# Side-chain changes in an antibody Fv against a Streptomyces acyl carrier protein

The target was an acyl carrier protein from Streptomyces.

Target sequence: MTVPTVPTREEIVAQLAEILHEVAGVVPAEVTEEKSLVEELDVDSLAMAEVIVVAEERFGIELPEEEMKDMRTVLDIVIRVEKRAAS

Starting Fv (numbered sequentially along each chain, with heavy and light residues prefixed H: and L: to distinguish them from the target's): VH: QVQLVQSGAEVKKPGASVKVSCKASGYTFTNSRINWVRQAPGQGLEWMGWINTFLLNTNYAQKVQGRVTMTADTSTSTAYMDLRSLRSDDTAVYYCARTNFYPRESLSGYMDVWGQGTTVTVSS VL: DIVMTQTPLSLSVTPGQPASISCKSSQSLLYIPGIYKLYWYLQKPGQPPQLLIYEASNRFSGVPDRFSGSGSGTDFTLKISRVEAEDVGIYYCMQRRKLKSTFGQGTKVEIK

Folding the sequences together gives this model.
């Protein structure tokens, strides 16, 4: 049985790295799941809001604004994307 | 060249199911959503839902929730729409339509490429 | 669901004259500052729909500049500055504010 290819965590990180590059100029190779968005990747608050908007659209999910304070690392976004992938 | 090619016309009895296919070519299939939009004879457009071909998650219009399943096979770049418990008022032309995630203008979520349509007729 | 209401439902226009189509939504279509999730499509006779305008006011690639979109909040307008024979068809507004879409009823544009 071939399961439809739900993306791996690494593939989700890669997509998020492209978003971070497009929005905030982050070098994609610097993006790993443990990186802090603000402190290590230099994403400021305006860019962060735009990253969330682009992520919502490309992943087809809602990332509630009240949860933004809990999205400090790349992994924090990735786990929210994984939760909404097809189960 | 970007293309969406749909399966052929279907004639069904009430209570049956129909599965329409939409094969994509000319772009990276997993960088998109595939929308399904139908149009009953002489009527306007009705959005039925979409499937995100990266995450494989779906979003359905409330009117068809519970009767529709949208799937995708990324190995063949093909999306499917399965509508169950057909009624005569499901008679329509069914379109698939792409929302591409690139370039950044894709924040719009617009449907830029449409399939040719598939006529589904439900009659006793 | 966000209800989209178009007026008029039918419009007969002398060639070369302007046309204007209104689209009203039951809720604001503002997504983020400056971005309204409102779209215009044209369905020419016997064809699938085609995109004309995205995010209320941006012309899609290849769309002639006689087409323009405007509006904000809940009130949107599509204008054709000089209607040509090739503009015949049914015009739909569509919203995508919260990941789901709904279309207006359509406005049939004919040449008189």
């Amino acid at each position: 049985m071939t399961v439809p290819t739900v993306p791996t965590r690494e593939e989700i990180v890669a997509q998020l790295a492209e978003i971070l590059h497009e929005v905030a100029g982050v070098v994609p190779a610097e993006v790993t799941e443990e990186k802090s968005l603000v402190e290590e990747l230099d994403v400021d608050s305006l860019a962060m809001a735009e990253v969330i908007v682009v992520a919502e659209e490309r992943f087809g999910i809602e990332l509630p604004e009240e949860e933004m304070k809990d999205m400090r690392t790349v992994l924090d976004i990735v786990i929210r994307v994984e939760k909404r992938a097809a189960s | 060249q970007v293309q969406l090619v749909q399966s052929g016309a279907e004639v069904k009895k009430p209570g049956a199911s129909v599965k329409v296919s939409c094969k994509a070519s000319g772009y990276t299939f997993t960088n998109s959503r595939i929308n399904w939009v139908r149009q009953a004879p002489g009527q306007g457009l009705e959005w039925m839902g979409w499937i995100n071909t990266f995450l494989l998650n779906t979003n359905y219009a409330q009117k068809v929730q519970g009767r529709v399943t949208m799937t995708a096979d990324t190995s063949t770049s093909t999306a499917y729409m399965d509508l169950r418990s057909l009624r005569s008022d499901d008679t329509a032309v069914y379109y698939c339509a792409r929302t591409n995630f690139y370039p950044r203008e894709s924040l719009s979520g617009y449907m830029d490429v449409w399939g040719q349509g598939t006529t589904v007729t439900v009659s006793s | 669901d966000i209800v989209m209401t178009q007026t008029p439902l039918s419009l007969s226009v002398t060639p070369g004259q302007p046309a204007s189509i209104s689209c009203k939504s039951s809720q604001s279509l503002l997504y983020i500052p400056g971005i309204y999730k409102l779209y215009w499509y044209l369905q020419k006779p016997g064809q699938p729909p085609q995109l004309l305008i995205y995010e209320a006011s941006n012309r899609f690639s290849g769309v002639p500049d006689r087409f323009s979109g405007s509006g904000s909040g809940t009130d949107f307008t599509l204008k054709i500055s000089r209607v040509e024979a090739e503009d015949v068809g049914i015009y739909y507004c569509m919203q995508r504010r919260k990941l789901k879409s709904t279309f207006g009823q359509g406005t049939k544009v004919e040449i008189k």

All structures and binding outcomes below were predicted by computation, and none was measured.

## 1. H:Thr53 to Leu and H:Leu107 to Ile

With H:Thr53 changed to Leu and H:Leu107 to Ile, predicted association with the target improved, and this variant became the working design. Position H:53, in CDR-H2, had no persistent target contact before or after. In CDR-H3, H:Ile107 lay against Val53 and Val54 as the leucine had, keeping a hydrophobic side chain on a hydrophobic patch. These contacts did not explain the gain, and neither change was tested alone.

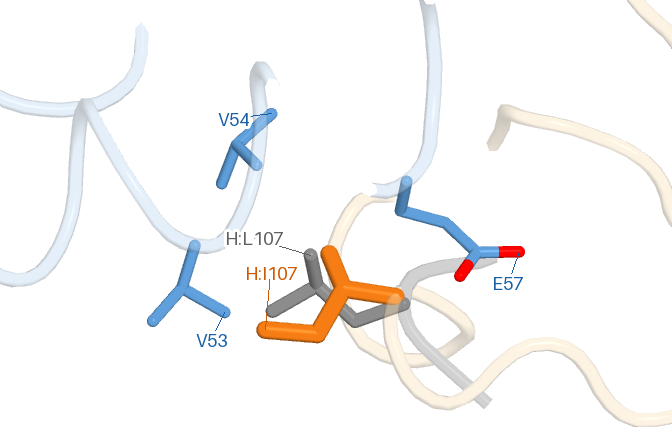
H:Leu107 to Ile beside Val53, Val54 and Glu57, with the old side chain gray, the new one orange and target residues blue. Each close-up shows one of several predicted models, with close polar atoms joined by dashes; the text follows the consensus of the predictions, so the two can differ.

## 2. H:Asn57 to Ile and H:Tyr102 to Phe

Changing H:Asn57 to Ile and H:Tyr102 to Phe was of interest because it greatly impaired predicted binding, and the pair was discarded. In CDR-H2, H:Asn57 had hydrogen-bonded to the backbone of Phe59 and Gly60, whereas isoleucine rested against Arg84 and Ala85. In CDR-H3, H:Phe102 kept contact with Arg58 and reached Glu22, but lacked the hydroxyl for bonding to Gln15 and Glu18. The new nonpolar contacts apparently could not replace the hydrogen bonds at one or both sites.

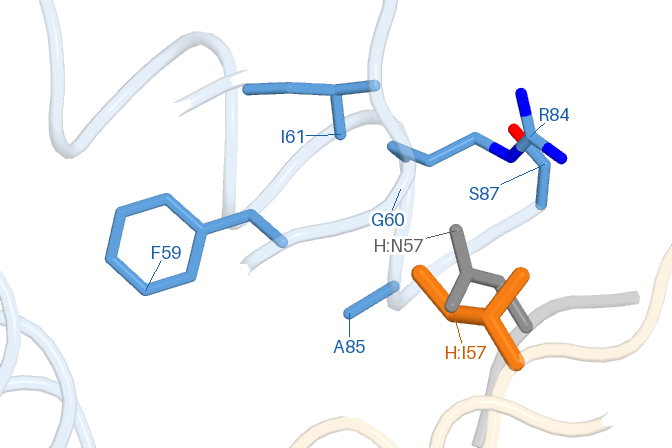
H:Asn57 to Ile, with Phe59, Gly60, Arg84 and Ala85.

## 3. H:Arg33 to Asp and L:Leu99 to Met

The binding prediction for H:Arg33 to Asp with L:Leu99 to Met was a loss, so the working design stood. In CDR-H1, H:Arg33 had held Glu57 through a salt bridge and a hydrogen bond to its backbone. Aspartate instead put a negative charge beside that glutamate, a plausible source of repulsion. The CDR-L3 change may also have mattered, since L:Met99 touched Glu57 and Gly60 where leucine had covered Gly60, Ile61 and Glu62.

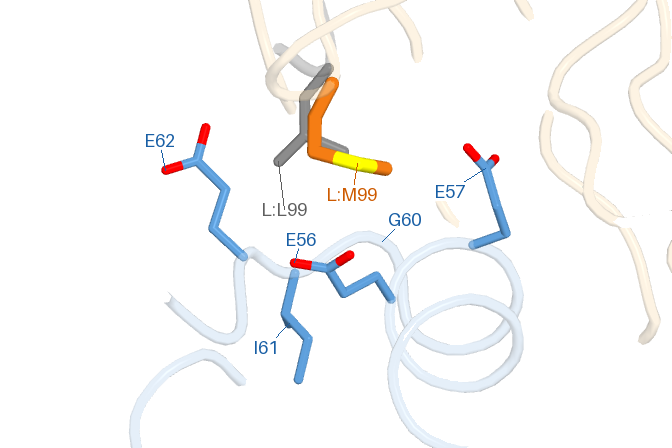
L:Leu99 to Met, with Glu57, Gly60, Ile61 and Glu62.

## 4. H:Leu55 to Phe and L:Tyr31 to Phe

With H:Leu55 and L:Tyr31 both changed to Phe, modelled association deteriorated sharply, and neither change was kept. The CDR-H2 leucine had touched Pro7, Phe59, Val81 and Ala85, but the bulkier ring met only the first two. In CDR-L1, L:Phe31 stayed against Val53 and lost the hydrogen bond to Glu56, while L:Leu99 left Gly60. Poorer fit, the missing hydroxyl or both could have been responsible.

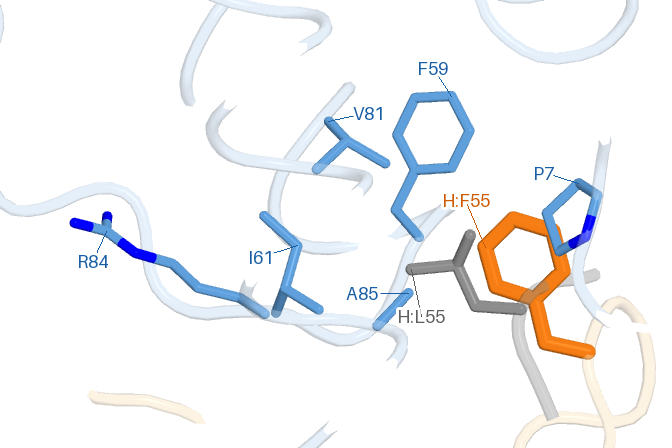
H:Leu55 to Phe, with Pro7, Phe59, Val81 and Ala85.

## 5. H:Arg33 to Lys

H:Arg33 to Lys merited attention because it improved predicted binding, and it entered the working design. Lysine preserved the salt bridge to Glu57 and the hydrogen bond to its backbone, and also lay closely against that residue. Nearby, H:Asn52 gained a bond to the backbone of Phe59. The slimmer cation probably fitted this acidic site better than the broad guanidinium group.

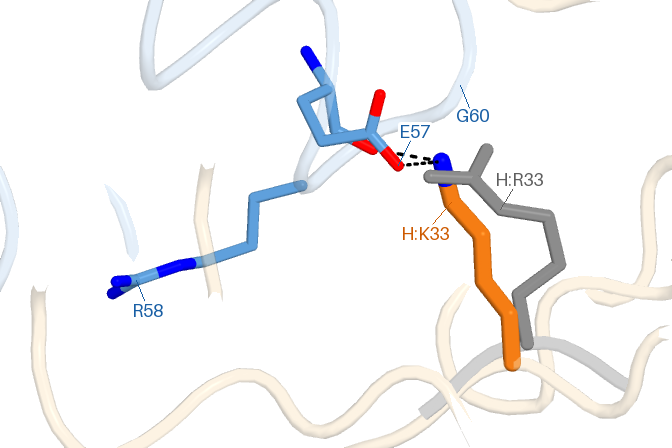
H:Arg33 to Lys, with Glu57, Arg58 and Gly60.

## 6. H:Asn52 to Lys and L:Tyr31 to Phe

The computed result for H:Asn52 to Lys with L:Tyr31 to Phe was a large loss of binding, and the variant was dropped. It could not be placed reliably on the target, so its contacts were unknown. Previously, H:Asn52 in CDR-H2 had hydrogen-bonded to the backbone of Arg58 and Phe59, and L:Tyr31 to Glu56 and the backbone of Val53. A long lysine and a ring without a hydroxyl were unlikely to reproduce those bonds, although their effects could not be separated.

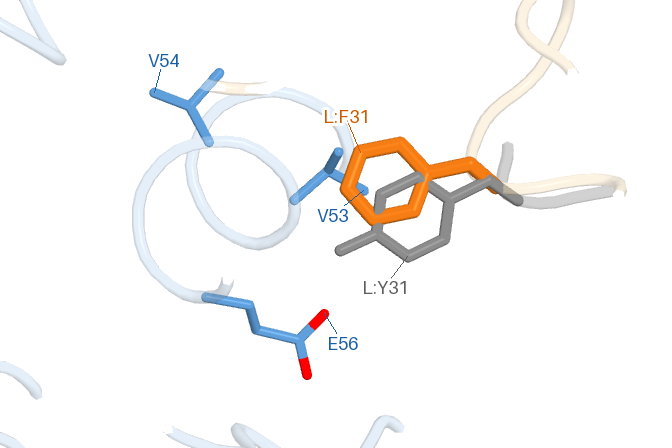
L:Tyr31 to Phe, with the variant laid onto the earlier design's pose beside Val53, Val54 and Glu56.

## 7. H:Leu56 to Asn and H:Arg104 to Leu

With H:Leu56 changed to Asn and H:Arg104 to Leu, predicted association held about level, and the working design stayed as it was. The CDR-H2 residue H:56 exchanged contact with Thr5 for Pro4. In CDR-H3, H:Arg104 had formed a salt bridge with Glu50, touched Val23 and bonded to the backbone of Glu22, whereas leucine merely lay against Glu22. The arginine's interactions therefore seemed to contribute little, unless the other change offset their loss.

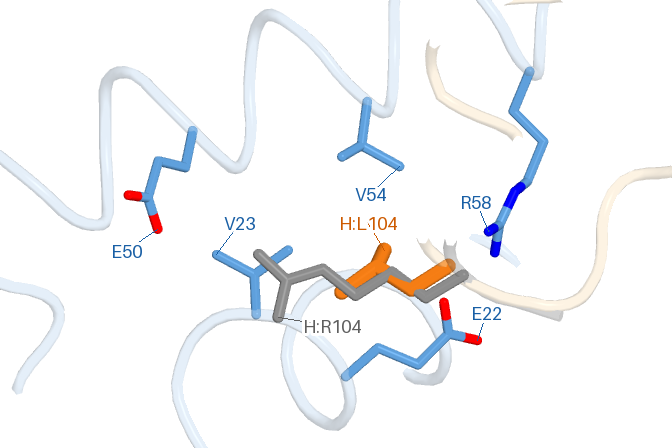
H:Arg104 to Leu, with Glu22, Val23 and Glu50.

## 8. H:Trp50 to Tyr and L:Arg96 to Asn

Changing H:Trp50 to Tyr and L:Arg96 to Asn was informative because it severely weakened modelled binding, and both changes were set aside. The CDR-H2 tryptophan had covered Gly60, which the smaller tyrosine only grazed. In CDR-L3, L:Asn96 lacked the charge and reach to maintain the salt bridge to Glu57. Either deficit could have been costly. The bridge from H:Arg104 to Glu50 also disappeared, but variant 7 had tolerated that.

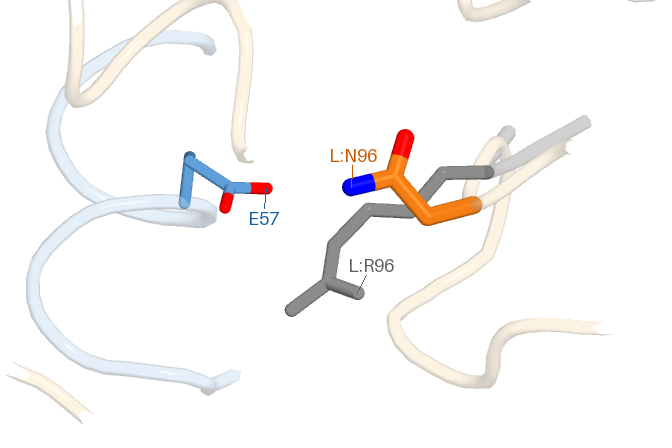
L:Arg96 to Asn, with Glu57.

## 9. H:Leu55 to Gly

The binding prediction for H:Leu55 to Gly was essentially no change, and the variant was not adopted. Glycine gave up close contacts with Pro7, Phe59, Val81 and Ala85 and a main-chain hydrogen bond with Ala86, and only brushed Thr5, Val6 and Pro7. Despite its many partners, the leucine appeared dispensable, perhaps because contacts gained elsewhere, such as H:Tyr102 with Arg58, compensated.

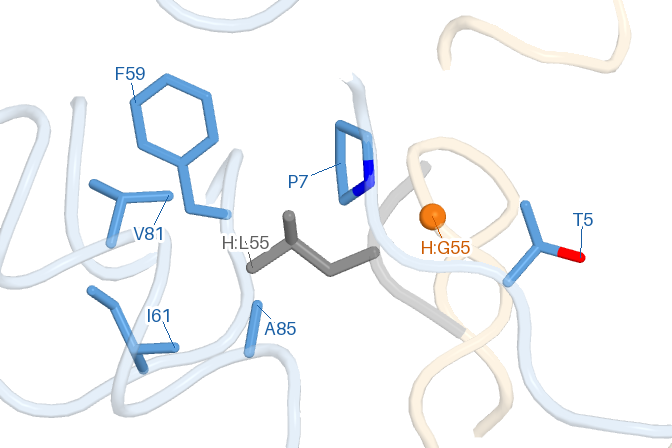
H:Leu55 to Gly, with Thr5, Pro7, Phe59, Val81 and Ala85.

## 10. H:Leu55 to Val and H:Phe101 to Val

With H:Leu55 and H:Phe101 both changed to Val, computed association deteriorated, and the pair was not retained. H:Val55 touched only Phe59. In CDR-H3, H:Val101 kept its contact and main-chain hydrogen bond with Arg58 but exchanged Gln15 for Glu57. The Fv also shifted on the target, and H:Phe54 left Pro7 and Ile12. Since glycine had been tolerated at H:55, the likelier causes were valine's branching near the backbone there or the missing ring at H:101.

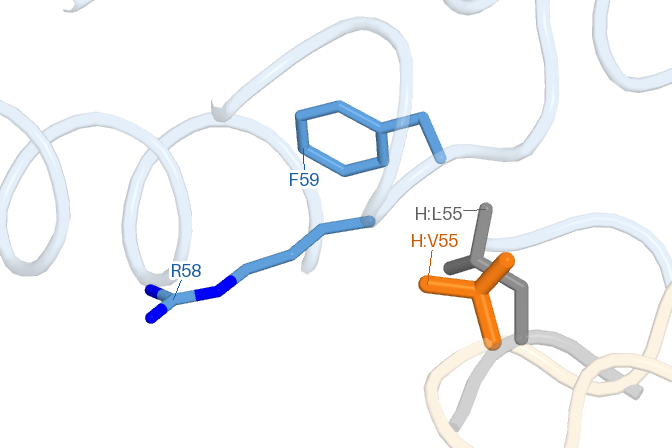
H:Leu55 to Val, with the old binder laid onto the new pose beside Arg58 and Phe59.

## 11. L:Leu99 to Phe

L:Leu99 to Phe deserved a look because it impaired predicted binding, so leucine remained. The ring kept contact with Ile61 and reached Glu56 and Glu62, but left Gly60. Trading a close fit over glycine for an aromatic surface near carboxylates was probably unfavorable.

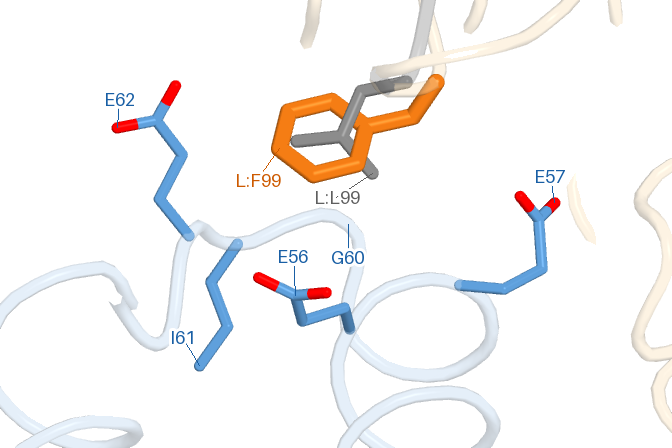
L:Leu99 to Phe, with Glu56, Gly60, Ile61 and Glu62.

## 12. H:Leu55 to Gly and H:Leu56 to Gly

The computed result for changing both H:Leu55 and H:Leu56 to Gly was a gain in binding, and this variant became the working design. The leucines' close contacts, including H:55 with Phe59 and H:56 with Thr5, gave way to glancing ones along Pro4 to Pro7. Meanwhile H:Asn57 reached Ala85, and the framework residues H:Ala72 and H:Asp73 met Pro4 and Met1, respectively. A less bulky, more flexible loop may have let the target's N-terminus settle against the framework. As H:Gly55 alone had been neutral, the gain needed H:Gly56, whether independently or in combination.

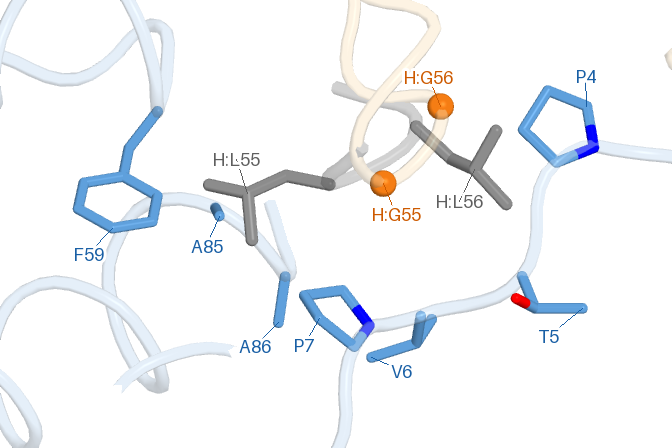
H:Leu55 to Gly and H:Leu56 to Gly, with Pro4 to Pro7, Phe59, Ala85 and Ala86.

## 13. H:Arg104 to Glu

With H:Arg104 changed to Glu, predicted association was roughly maintained, and the working design kept arginine. The Glu50 salt bridge and Val23 contact vanished, and glutamate found no lasting partner. Tolerance of a charge reversal, following that of leucine, suggested that this position was peripheral.

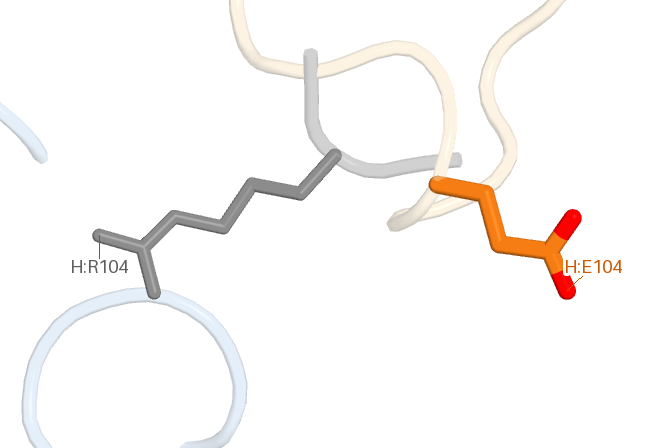
H:Arg104 to Glu, with the old binder laid onto the new pose and no target residue near enough to be drawn.

## 14. L:Leu99 to Val

L:Leu99 to Val was of interest because it weakened modelled binding, and it was not carried forward. The shorter side chain still met Ile61 and Glu62 but, like phenylalanine, missed Gly60, again suggesting that this contact mattered. H:Tyr102 also lost its hydrogen bond to Glu18, which may have contributed.

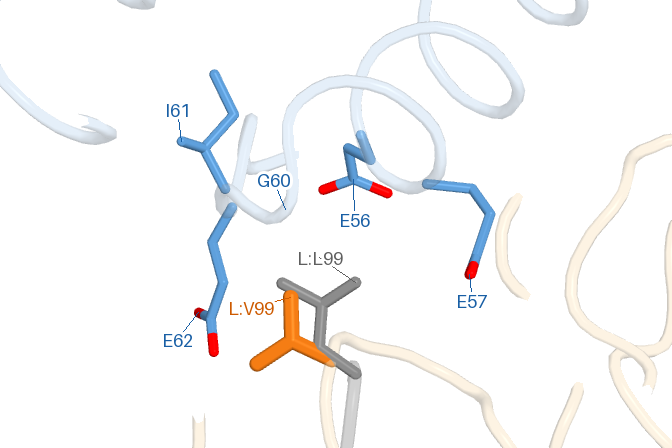
L:Leu99 to Val, with Gly60, Ile61 and Glu62.

## 15. H:Asn57 to Asp and L:Arg96 to Phe

The binding prediction for H:Asn57 to Asp with L:Arg96 to Phe was a large loss, and both were rejected. No dependable complex emerged, so any explanation rested on the former contacts. Aspartate lacked the amide donor that had probably bonded to the backbone of Phe59 and Gly60, and it added negative charge against an acidic target. Phenylalanine could not form the salt bridge to Glu57.

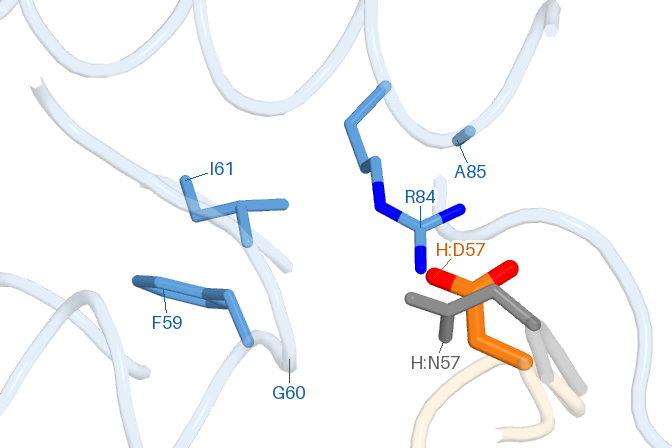
H:Asn57 to Asp, with Phe59, Gly60 and Ala85.

## 16. L:Tyr31 to Lys and L:Leu99 to Thr

With L:Tyr31 changed to Lys and L:Leu99 to Thr, modelled association seemed to hold, leaving the working design unaltered. L:Lys31 remained against Val53 and replaced the hydrogen bond to Glu56 with a salt bridge. L:Thr99 kept Ile61 and Glu62 but lost Gly60, as valine had. The new bridge may have offset that loss, although neither change was examined alone.

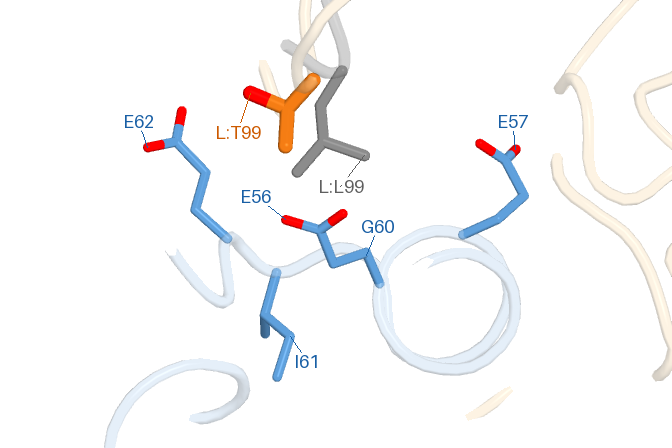
L:Leu99 to Thr, with Glu56, Gly60, Ile61 and Glu62.

## 17. L:Lys98 to Arg and L:Leu99 to Arg

Changing both L:Lys98 and L:Leu99 to Arg merited attention because it greatly reduced predicted binding, and the pair was discarded. Position L:98, in CDR-L3, only skimmed the target in either form. L:Arg99 lay against Ile61 and Glu62, formed a salt bridge with the latter and hydrogen-bonded to the backbone of Gly60, while H:Asn57 left Ala85. These mostly favorable-looking contacts did not explain so large a loss. One possibility was the cost of removing water from a charged group at a site suited to leucine.

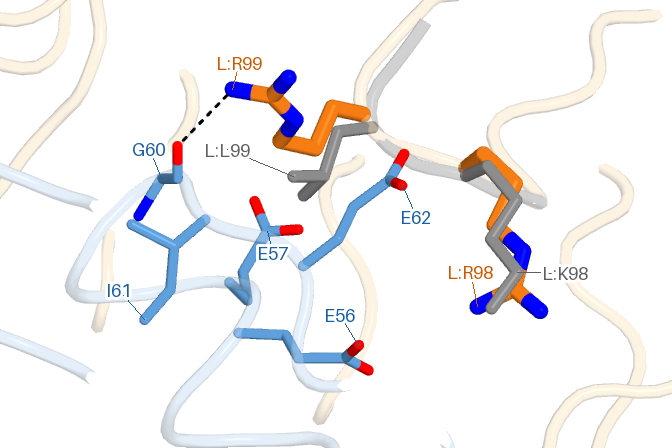
L:Lys98 to Arg and L:Leu99 to Arg, with Glu56, Gly60, Ile61 and Glu62.

## 18. H:Gly56 to Pro and H:Tyr102 to Asp

The computed result for H:Gly56 to Pro with H:Tyr102 to Asp was a loss of binding, and neither change was kept. Proline made close contact with Pro4, Thr5 and Val6, where glycine had only grazed Pro4. However, H:Asp102 lost the tyrosine's hydrogen bond to Glu18 and contact with Arg58, and the main-chain bond from H:Phe101 to Arg58 broke. Disruption around Arg58 was a plausible cause, as was stiffening of CDR-H2.

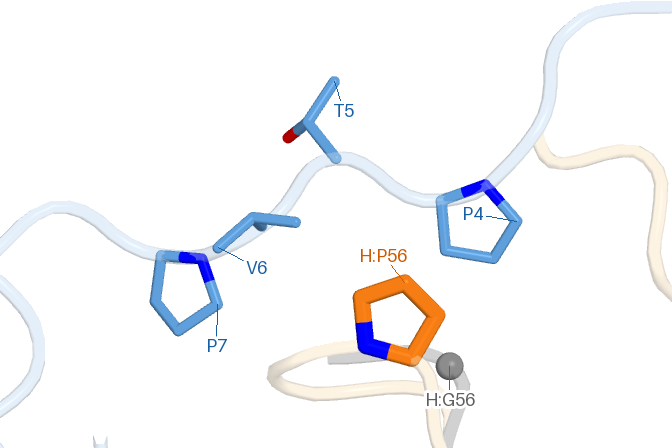
H:Gly56 to Pro, with Pro4, Thr5, Val6 and Pro7.

## The resulting design and the target's preferences

The best design was variant 12, which was predicted to bind far better than the starting Fv. It carried H:Thr53 to Leu, H:Leu107 to Ile, H:Arg33 to Lys, H:Leu55 to Gly and H:Leu56 to Gly.

Final sequence: VH: QVQLVQSGAEVKKPGASVKVSCKASGYTFTNSKINWVRQAPGQGLEWMGWINLFGGNTNYAQKVQGRVTMTADTSTSTAYMDLRSLRSDDTAVYYCARTNFYPRESISGYMDVWGQGTTVTVSS VL: DIVMTQTPLSLSVTPGQPASISCKSSQSLLYIPGIYKLYWYLQKPGQPPQLLIYEASNRFSGVPDRFSGSGSGTDFTLKISRVEAEDVGIYYCMQRRKLKSTFGQGTKVEIK

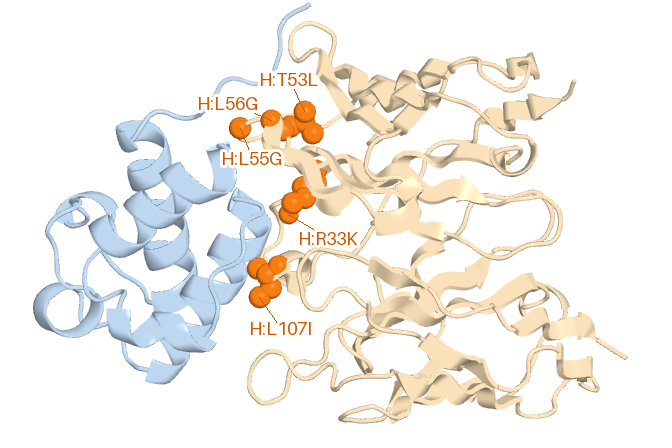
The whole final complex, with the target pale blue, the binder pale orange and side chains that differ from the start as orange spheres.

The predictions favored a binder centered on the target segment from Val53 to Glu62. Glu57 was best met by positive charges at H:33, preferably lysine, and at L:96. The backbone from Arg58 to Gly60 suited the small neutral amides of H:Asn52 and H:Asn57, while H:Trp50 and L:Leu99 covered Gly60. Aromatic residues at H:101 and H:102 lay against Arg58, with the tyrosine also bonding to Glu18. Hydrophobic H:Ile107 met Val54, and L:31 appeared to need a side chain that could rest on Val53 while offering Glu56 a polar or cationic tip. Apart from H:Lys33 and L:Leu99, these preferences were inferred from paired changes and were therefore less certain.

Near the target's N-terminus, the predictions favored glycines at H:55 and H:56 together, while H:104 tolerated positive, nonpolar and negative side chains. They disfavored variants that placed acidic residues at H:33, H:57 or H:102, replaced the backbone-binding asparagines, removed a cation from beside Glu57, or put phenylalanine, valine or arginine at L:99.